# Mutating a nanobody against the UPF0248 protein KIH09_14650

The starting design was a 114-residue nanobody (VHH) modelled across the strands of KIH09_14650, a UPF0248 protein from a Candidatus Jordarchaeia archaeon. All structures and binding effects here were computed, and none was measured in a lab.

Target: MKNKCDRCGSTLDVQEVVEKGRSAFLCDSCRMGKRITIRDLLNEVKWDKRHNPESYSIIFIHRTDEGDTKEIPYSSITEIGSGYFTYSYMGDEATIPFHRVLLIINRKTGDILIDRRVRKKSKKEH

Starting nanobody: QVQLVESGGGLVQAEGSLRLSCLVSGDNALYLSMGWYRQAPGKQREFVARINVLDRIKYADSVRGRFTISKDNSKKTLYLQMGSLQPEDTAVYYCRLDFLLAYWGQGTQVTVSS

The predicted pose of the binder on its target:
């Protein structure tokens, strides 16, 4: 199992950092103190040639009669706004605010760009 | 890619117990929504239990109180503990992973004799 960034949950470029006798696993961005937003990651998938957008999924909170979360392929995104994205997939269309995003994950490699469940799981709030 | 292999099925008498296992290959797959379905001969595949990406569990009404779903990330395994088995629980049980499109295992036969 790949190491995950303790701050953002990414599995990319994760290194162990030891400070004051304590260790953490951090990705490049978190080691440099950068704040990585969902908008930045969605744009990175779109424009960075190292990523294949067709391989990525977005998993987010979406309460329905059938469940609490939903997955869409990245390719179904129709708009990336300042605080939201819009998608159209399997006859379903919606605007999703970025704070509902739980995971951005590569289906082919298992690589995770962000995993926000670490903080949400520990709170266990309803 | 992701592969799912079920095991633990077999023949058991009514009121007996079985534990099904689903070995999951693939990095980080066990952090996704996973569950169990079953299909009796001549019937449609039906939902049994699932753990979603937020670790919330749901059971079909027909198995609530008798079956327990769990996972062990270190063993990359999803479990279904089945108790108080009845002949109507006879079916092929399938492990399922929800990862855009559903991934299914090959199934394991559970037969409950009266």

Numbering runs sequentially along each chain, with no antibody scheme. In CDR1, Asn28 hydrogen-bonded to the backbone of target Gly110 and leaned on Ile112, while Tyr31's backbone bonded to target Arg117. In CDR2, Val53 and Leu54 covered target Ile59, Thr69 and Leu102, and Arg56 formed a salt bridge with target Asp68 near the like-charged Arg63. In CDR3, Phe99 lay on target Ile105 and Arg107, and Leu100 on target Glu71, Ile72, Pro73, Tyr89 and Arg107.

Each mutant was built on the working design, meaning the best so far, and compared with it.

## V53R

Here's what V53R did in the model: it lowered affinity. In CDR2, valine had rested on target Ile59 and Thr69, its backbone bonded to Arg117. The mutant had no reliable pose. A long, positive side chain probably fitted poorly in a partly hydrophobic spot beside a target arginine.

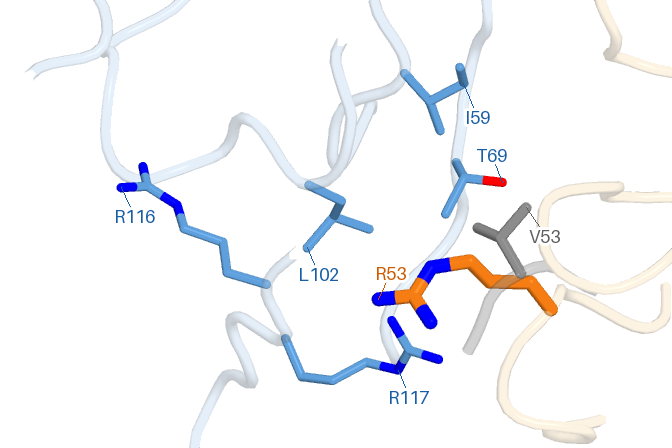
V53R near target Ile59, Thr69 and Arg117, with the old side chain gray, the new one orange and target residues blue. Here and below, any dashes link polar atoms that lie close in one sampled model; only those that persist from model to model count as bonds in the text.

## R56Y, F99L and L100T

Relative to the working design, R56Y, F99L and L100T were predicted to disfavor complex formation. No convincing pose emerged. The mutations removed CDR2's Arg56, the partner of target Asp68, and shrank both CDR3 side chains lying on the target's strands. Any of them could have been responsible.

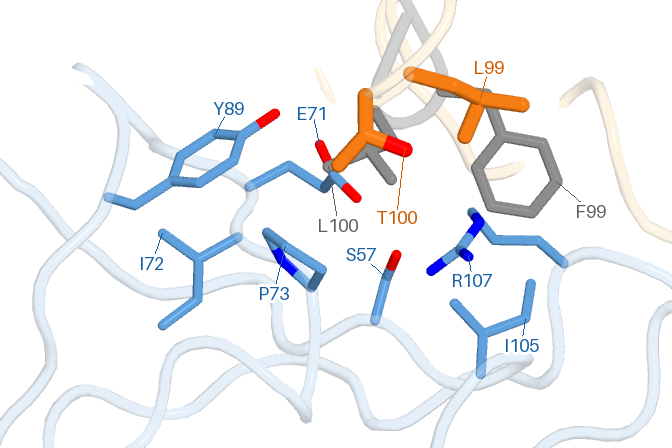
L100T and F99L near target Glu71, Pro73, Ile105 and Arg107.

## S33Q and F99Q

In terms of predicted binding, S33Q with F99Q was an improvement. In CDR1, Ser33 had made no lasting contact, and the longer glutamine just reached target Thr69. Gln99 gave up phenylalanine's packing and only brushed target Glu71 and Arg107. A polar amide may suit those charged neighbors, but such light contacts hardly explained the gain. Both mutations were kept.

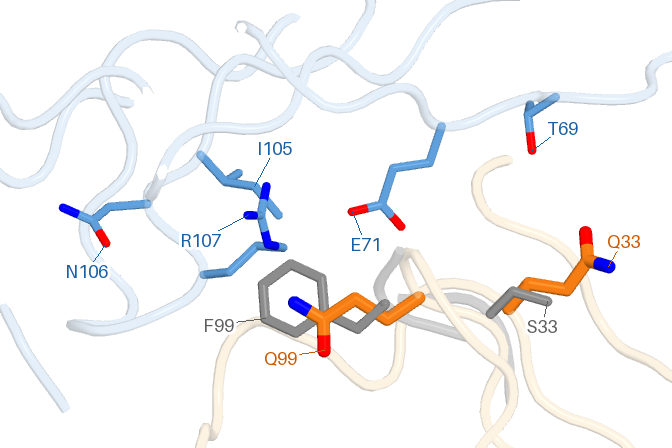
F99Q and S33Q near target Thr69, Glu71, Ile105 and Arg107.

## A29V

Adding A29V was expected to make binding tighter. Neither residue at this CDR1 position touched the target steadily, but the pose shifted. Binder Asn28 gained packing and backbone hydrogen bonds with target Arg107, while Leu100 came off target Tyr89. Branched valine may have acted indirectly by shaping the loop. It joined the working design.

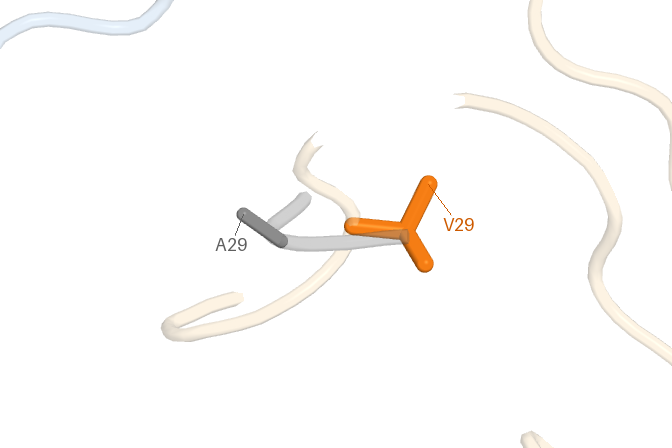
A29V, with the old binder laid onto the new pose and no target residue close enough to draw.

## L54I and K58H

For L54I with K58H, both in CDR2, the computed result was a loss in binding. Isoleucine kept leucine's contacts with target Leu102 and Arg117 but missed Lys120. His58 hydrogen-bonded to target Asp68, where lysine had made no steady contact. Meanwhile, binder Gln33 left Asp68 and Val53 lost its backbone bond to target Thr69, so the new bond apparently did not cover the cost.

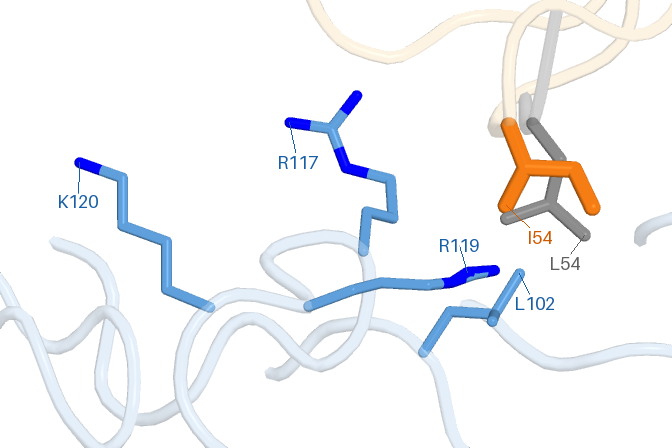
L54I near target Leu102, Arg117 and Lys120.

## L54P

Predicted binding with L54P worsened sharply. Leucine had nestled among target Leu102, Arg117 and Lys120, whereas the mutant could not be placed with confidence. Proline has less reach and restricts the backbone, so it probably could not fill that space.

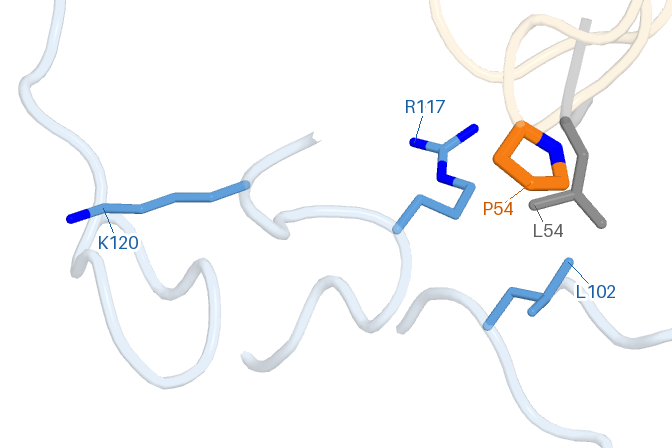
L54P beside target Leu102, Arg117 and Lys120.

## Y31F and N52S

Y31F with N52S lowered the modelled affinity. Tyr31 had covered target Leu103, Ile105, Ile112 and Arg117, with a backbone bond to Arg107. In a shifted pose, phenylalanine merely grazed Arg117. In CDR2, Ser52 bonded to target Asp68, replacing asparagine's contacts with Gly67 and Thr69. Either the missing hydroxyl or the shorter residue at 52 could have moved the binder.

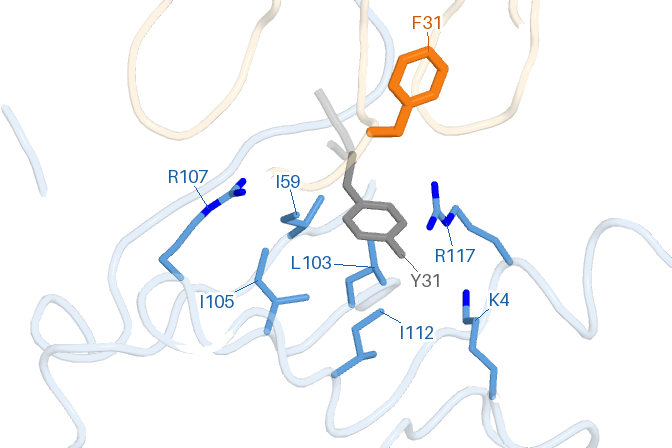
Y31F near target Leu103, Ile105, Ile112 and Arg117.

## L54F

Relative to the working design, L54F was predicted to strongly disfavor complex formation. Leucine's fit against target Leu102, Arg117 and Lys120 gave way to an uncertain pose. Since phenylalanine is also hydrophobic, this site seemed to select for shape, with a rigid ring too bulky.

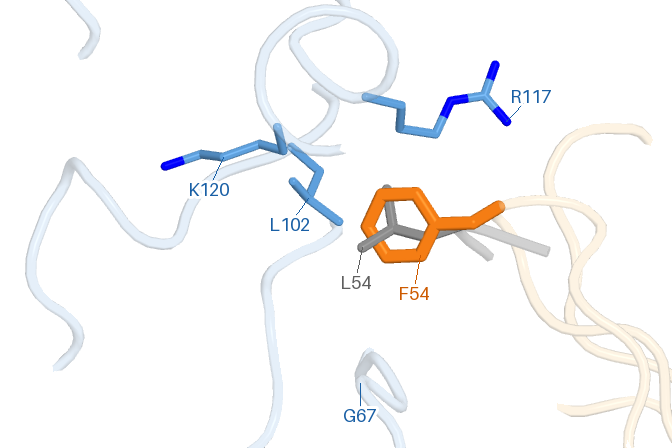
L54F among target Gly67, Leu102, Arg117 and Lys120.

## N28S and R50K

For predicted binding, N28S with R50K was neither a gain nor a loss. Serine barely reached target Arg107, which asparagine had bonded to. In CDR2, Lys50 preserved arginine's salt bridge to target Asp68 but lost its bond to the Glu66 backbone. New contacts, including binder Leu30 on target Ile105, may have compensated. Neither mutation was kept.

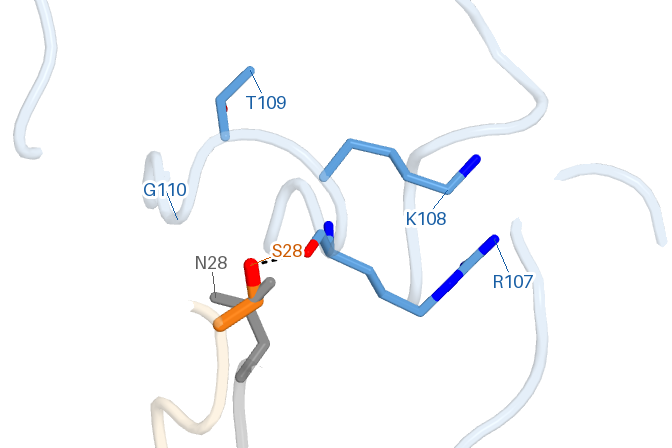
N28S beside target Arg107, Lys108, Thr109 and Gly110.

## N28R, Y31H and L54F

Adding N28R, Y31H and L54F was expected to make binding much weaker. No dependable pose was found. Arg28 brought positive charge toward target Arg107 and Lys108, and His31 offered a smaller, more polar ring to a hydrophobic patch. However, L54F alone had already caused a large drop, so the other two could not be judged.

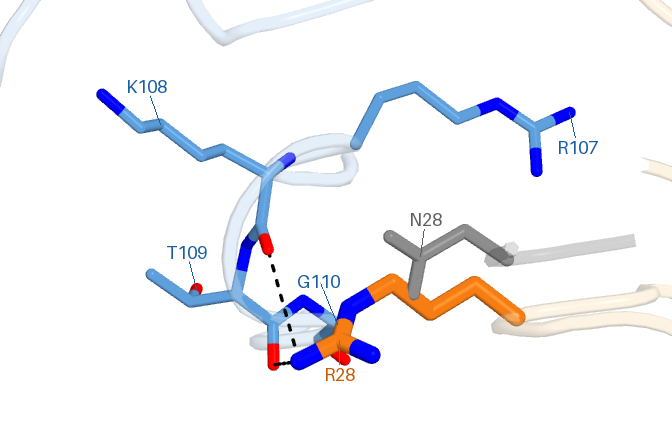
N28R near target Arg107, Lys108 and Gly110.

## Y31K, Q99Y and L101Y

For Y31K, Q99Y and L101Y together, the computed result was a large loss in binding. The pose became unreliable. Lysine put a charge where tyrosine had covered hydrophobic residues and target Arg117. In CDR3, bulky rings replaced Gln99 on target Arg107 and Leu101 on target Met90. Repulsion and crowding were both plausible causes.

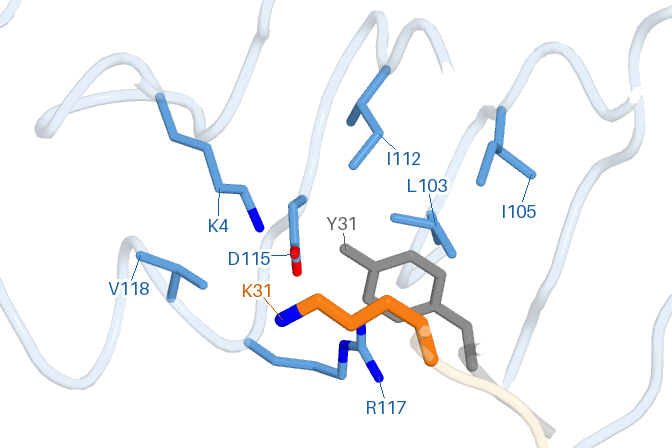
Y31K near target Leu103, Ile105, Ile112 and Arg117.

## L30G, Y31L and L101V

Predicted binding with L30G, Y31L and L101V improved. Gly30 and Leu31 made no steady contact, giving up backbone bonds to target Arg107 and all of tyrosine's packing. Val101 left target Met90 and only skimmed Tyr89. Elsewhere in CDR1, Asp27 formed a salt bridge with target Arg107, Asn28 settled on target Gly110 and Val29 on target Ile105. Flexible glycine may have allowed this rearrangement, though no mutation was isolated. All three were carried forward.

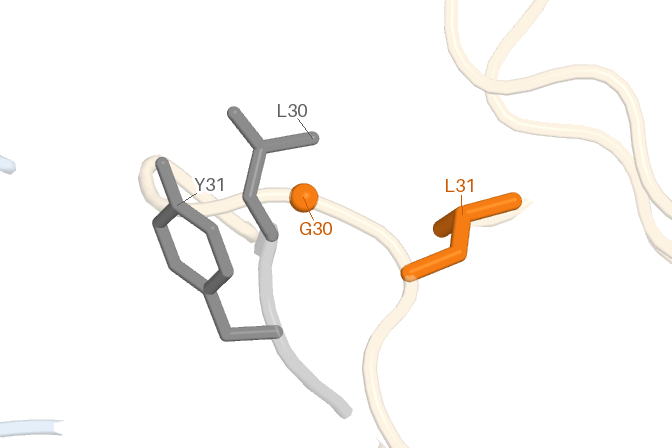
Y31L and L30G, with the old binder laid onto the new pose and no target residue close enough to draw.

## L100D

In the model, L100D lowered affinity. Leucine had lain across target Glu71, Ile72 and Pro73, with a backbone bond to Tyr89. Aspartate only rested against Tyr89. A short, negative side chain likely covered this surface poorly and was unwelcome beside Glu71.

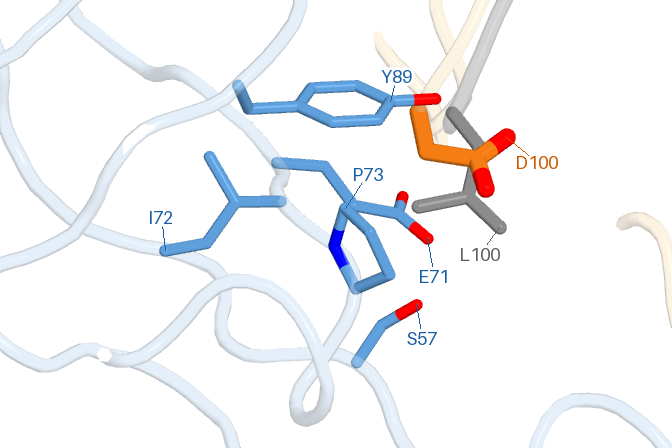
L100D near target Glu71, Ile72, Pro73 and Tyr89.

## V101F

Relative to the working design, V101F was predicted to disfavor complex formation. The ring reached target Met90, where valine had just skimmed Tyr89. Distant CDR1 also changed: Leu31 gained target Leu103 and Ile105, but Asn28, Val29 and Leu32 lost packing. The extra bulk may have altered how the binder sat, though these trades did not clearly explain the loss.

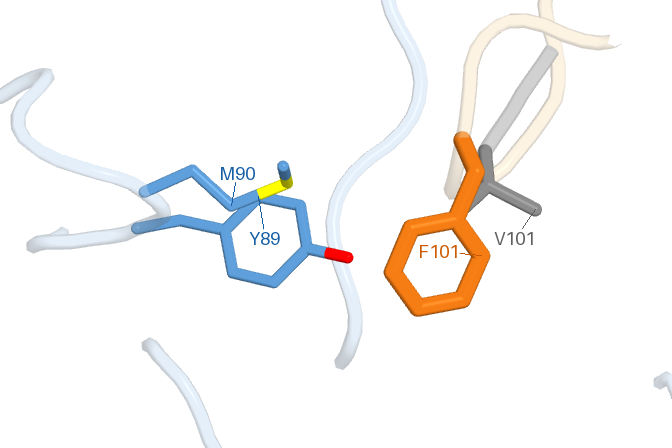
V101F beside target Tyr89 and Met90.

## R56L and L100F

In terms of predicted binding, R56L with L100F was a step backward. Position 56 stayed peripheral, swapping faint contacts with target Lys120, Lys124 and Glu125 for one with Ser122. Phe100 covered much the same surface as leucine but lacked its backbone bond to target Tyr89. Binder Asp55 lost its salt bridge to target Lys121, and Asn28 loosened from the target's loop, which perhaps mattered more.

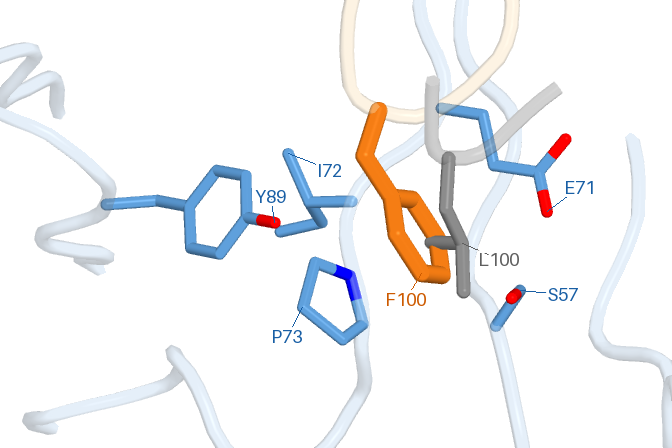
L100F near target Glu71, Ile72, Pro73 and Tyr89.

## V29I, L54E and D55Y

Adding V29I, L54E and D55Y was expected to weaken binding greatly. Ile29 only grazed target Ile105 and Arg107, where valine had sat against Ile105 and Gly110. Glu54 kept target Leu102 but lost Arg117, Lys120 and Lys121, despite their opposite charge. Tyr55 forfeited the Lys121 salt bridge and barely met Arg117. Losing this hold on the target's helix probably contributed.

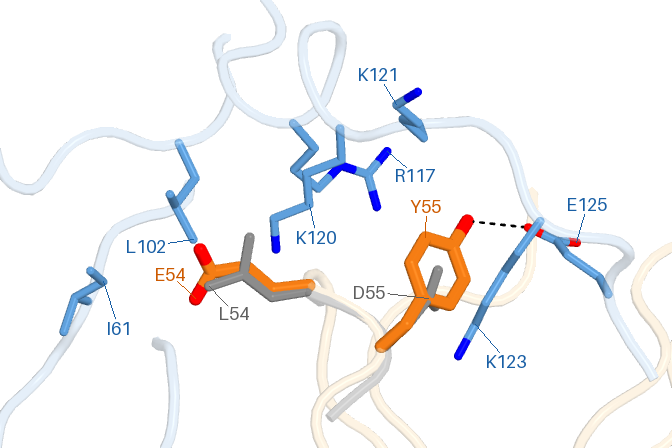
L54E and D55Y near target Leu102, Arg117, Lys120 and Lys121.

## G30L and L31A

For G30L with L31A, the computed result was a gain in binding. Where glycine had made no steady contact, the restored Leu30 lay on target Leu103 and Ile105 and bonded through its backbone to Arg107. Position 31 stayed off the target, while binder Leu32 gained target Thr69 and Lys70. Asp27's salt bridge and Val29's packing on Ile105 disappeared. Small alanine may have let Leu30 take over the hydrophobic patch. Both mutations were kept.

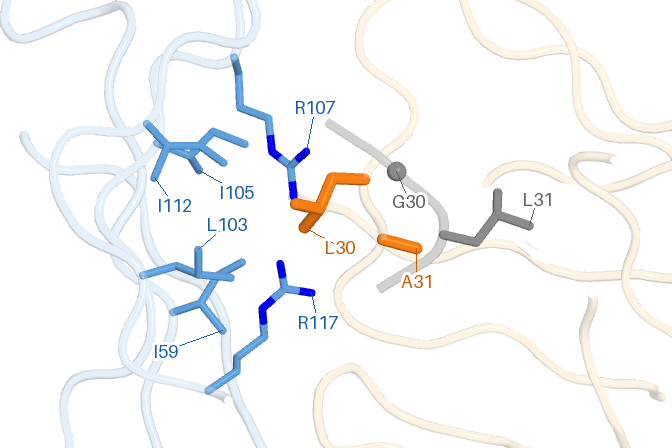
G30L and L31A near target Leu103, Ile105 and Arg107.

## The resulting design

That last mutant was the best overall, with a confidently modelled interface and far better predicted binding than the start. Its net mutations were A29V, Y31A, S33Q, F99Q and L101V.

Final nanobody: QVQLVESGGGLVQAEGSLRLSCLVSGDNVLALQMGWYRQAPGKQREFVARINVLDRIKYADSVRGRFTISKDNSKKTLYLQMGSLQPEDTAVYYCRLDQLVAYWGQGTQVTVSS

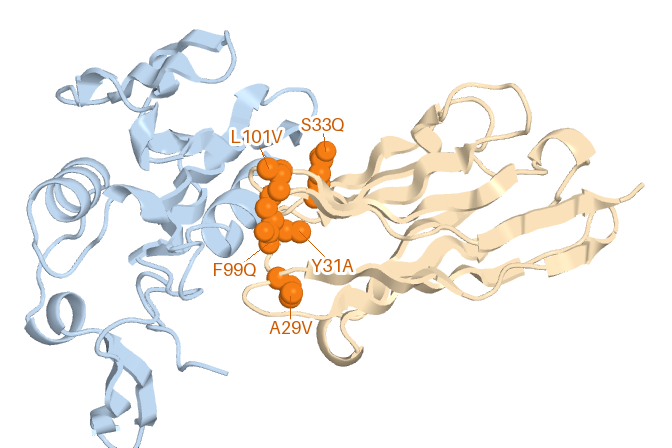
The final complex, with the target pale blue, the binder pale orange and side chains that differ from the start as orange spheres.

## What this target wants

The predictions favored aliphatic side chains at the main packing sites: binder Leu30 on target Leu103 and Ile105, Leu32 along target Thr69 to Glu71, Val53 and Leu54 around target Thr69, Leu102 and Arg117, and Leu100 on target Glu71 to Pro73.

Polar residues completed the modelled interface. Binder Arg50 paired with target Asp68 and Asp55 with target Lys121, while Asn28 and Asn52 bonded to the target's backbone. The best design also had polar glutamines at 33 and 99 and small residues at 31 and 101, though these arrived in combinations. Valine at 29 helped on its own, apparently indirectly.

The predictions argued against arginine at binder position 53, proline or phenylalanine at 54, aspartate at 100 and phenylalanine at 101. Leu54 looked especially worth preserving, since every mutant that replaced it fared worse.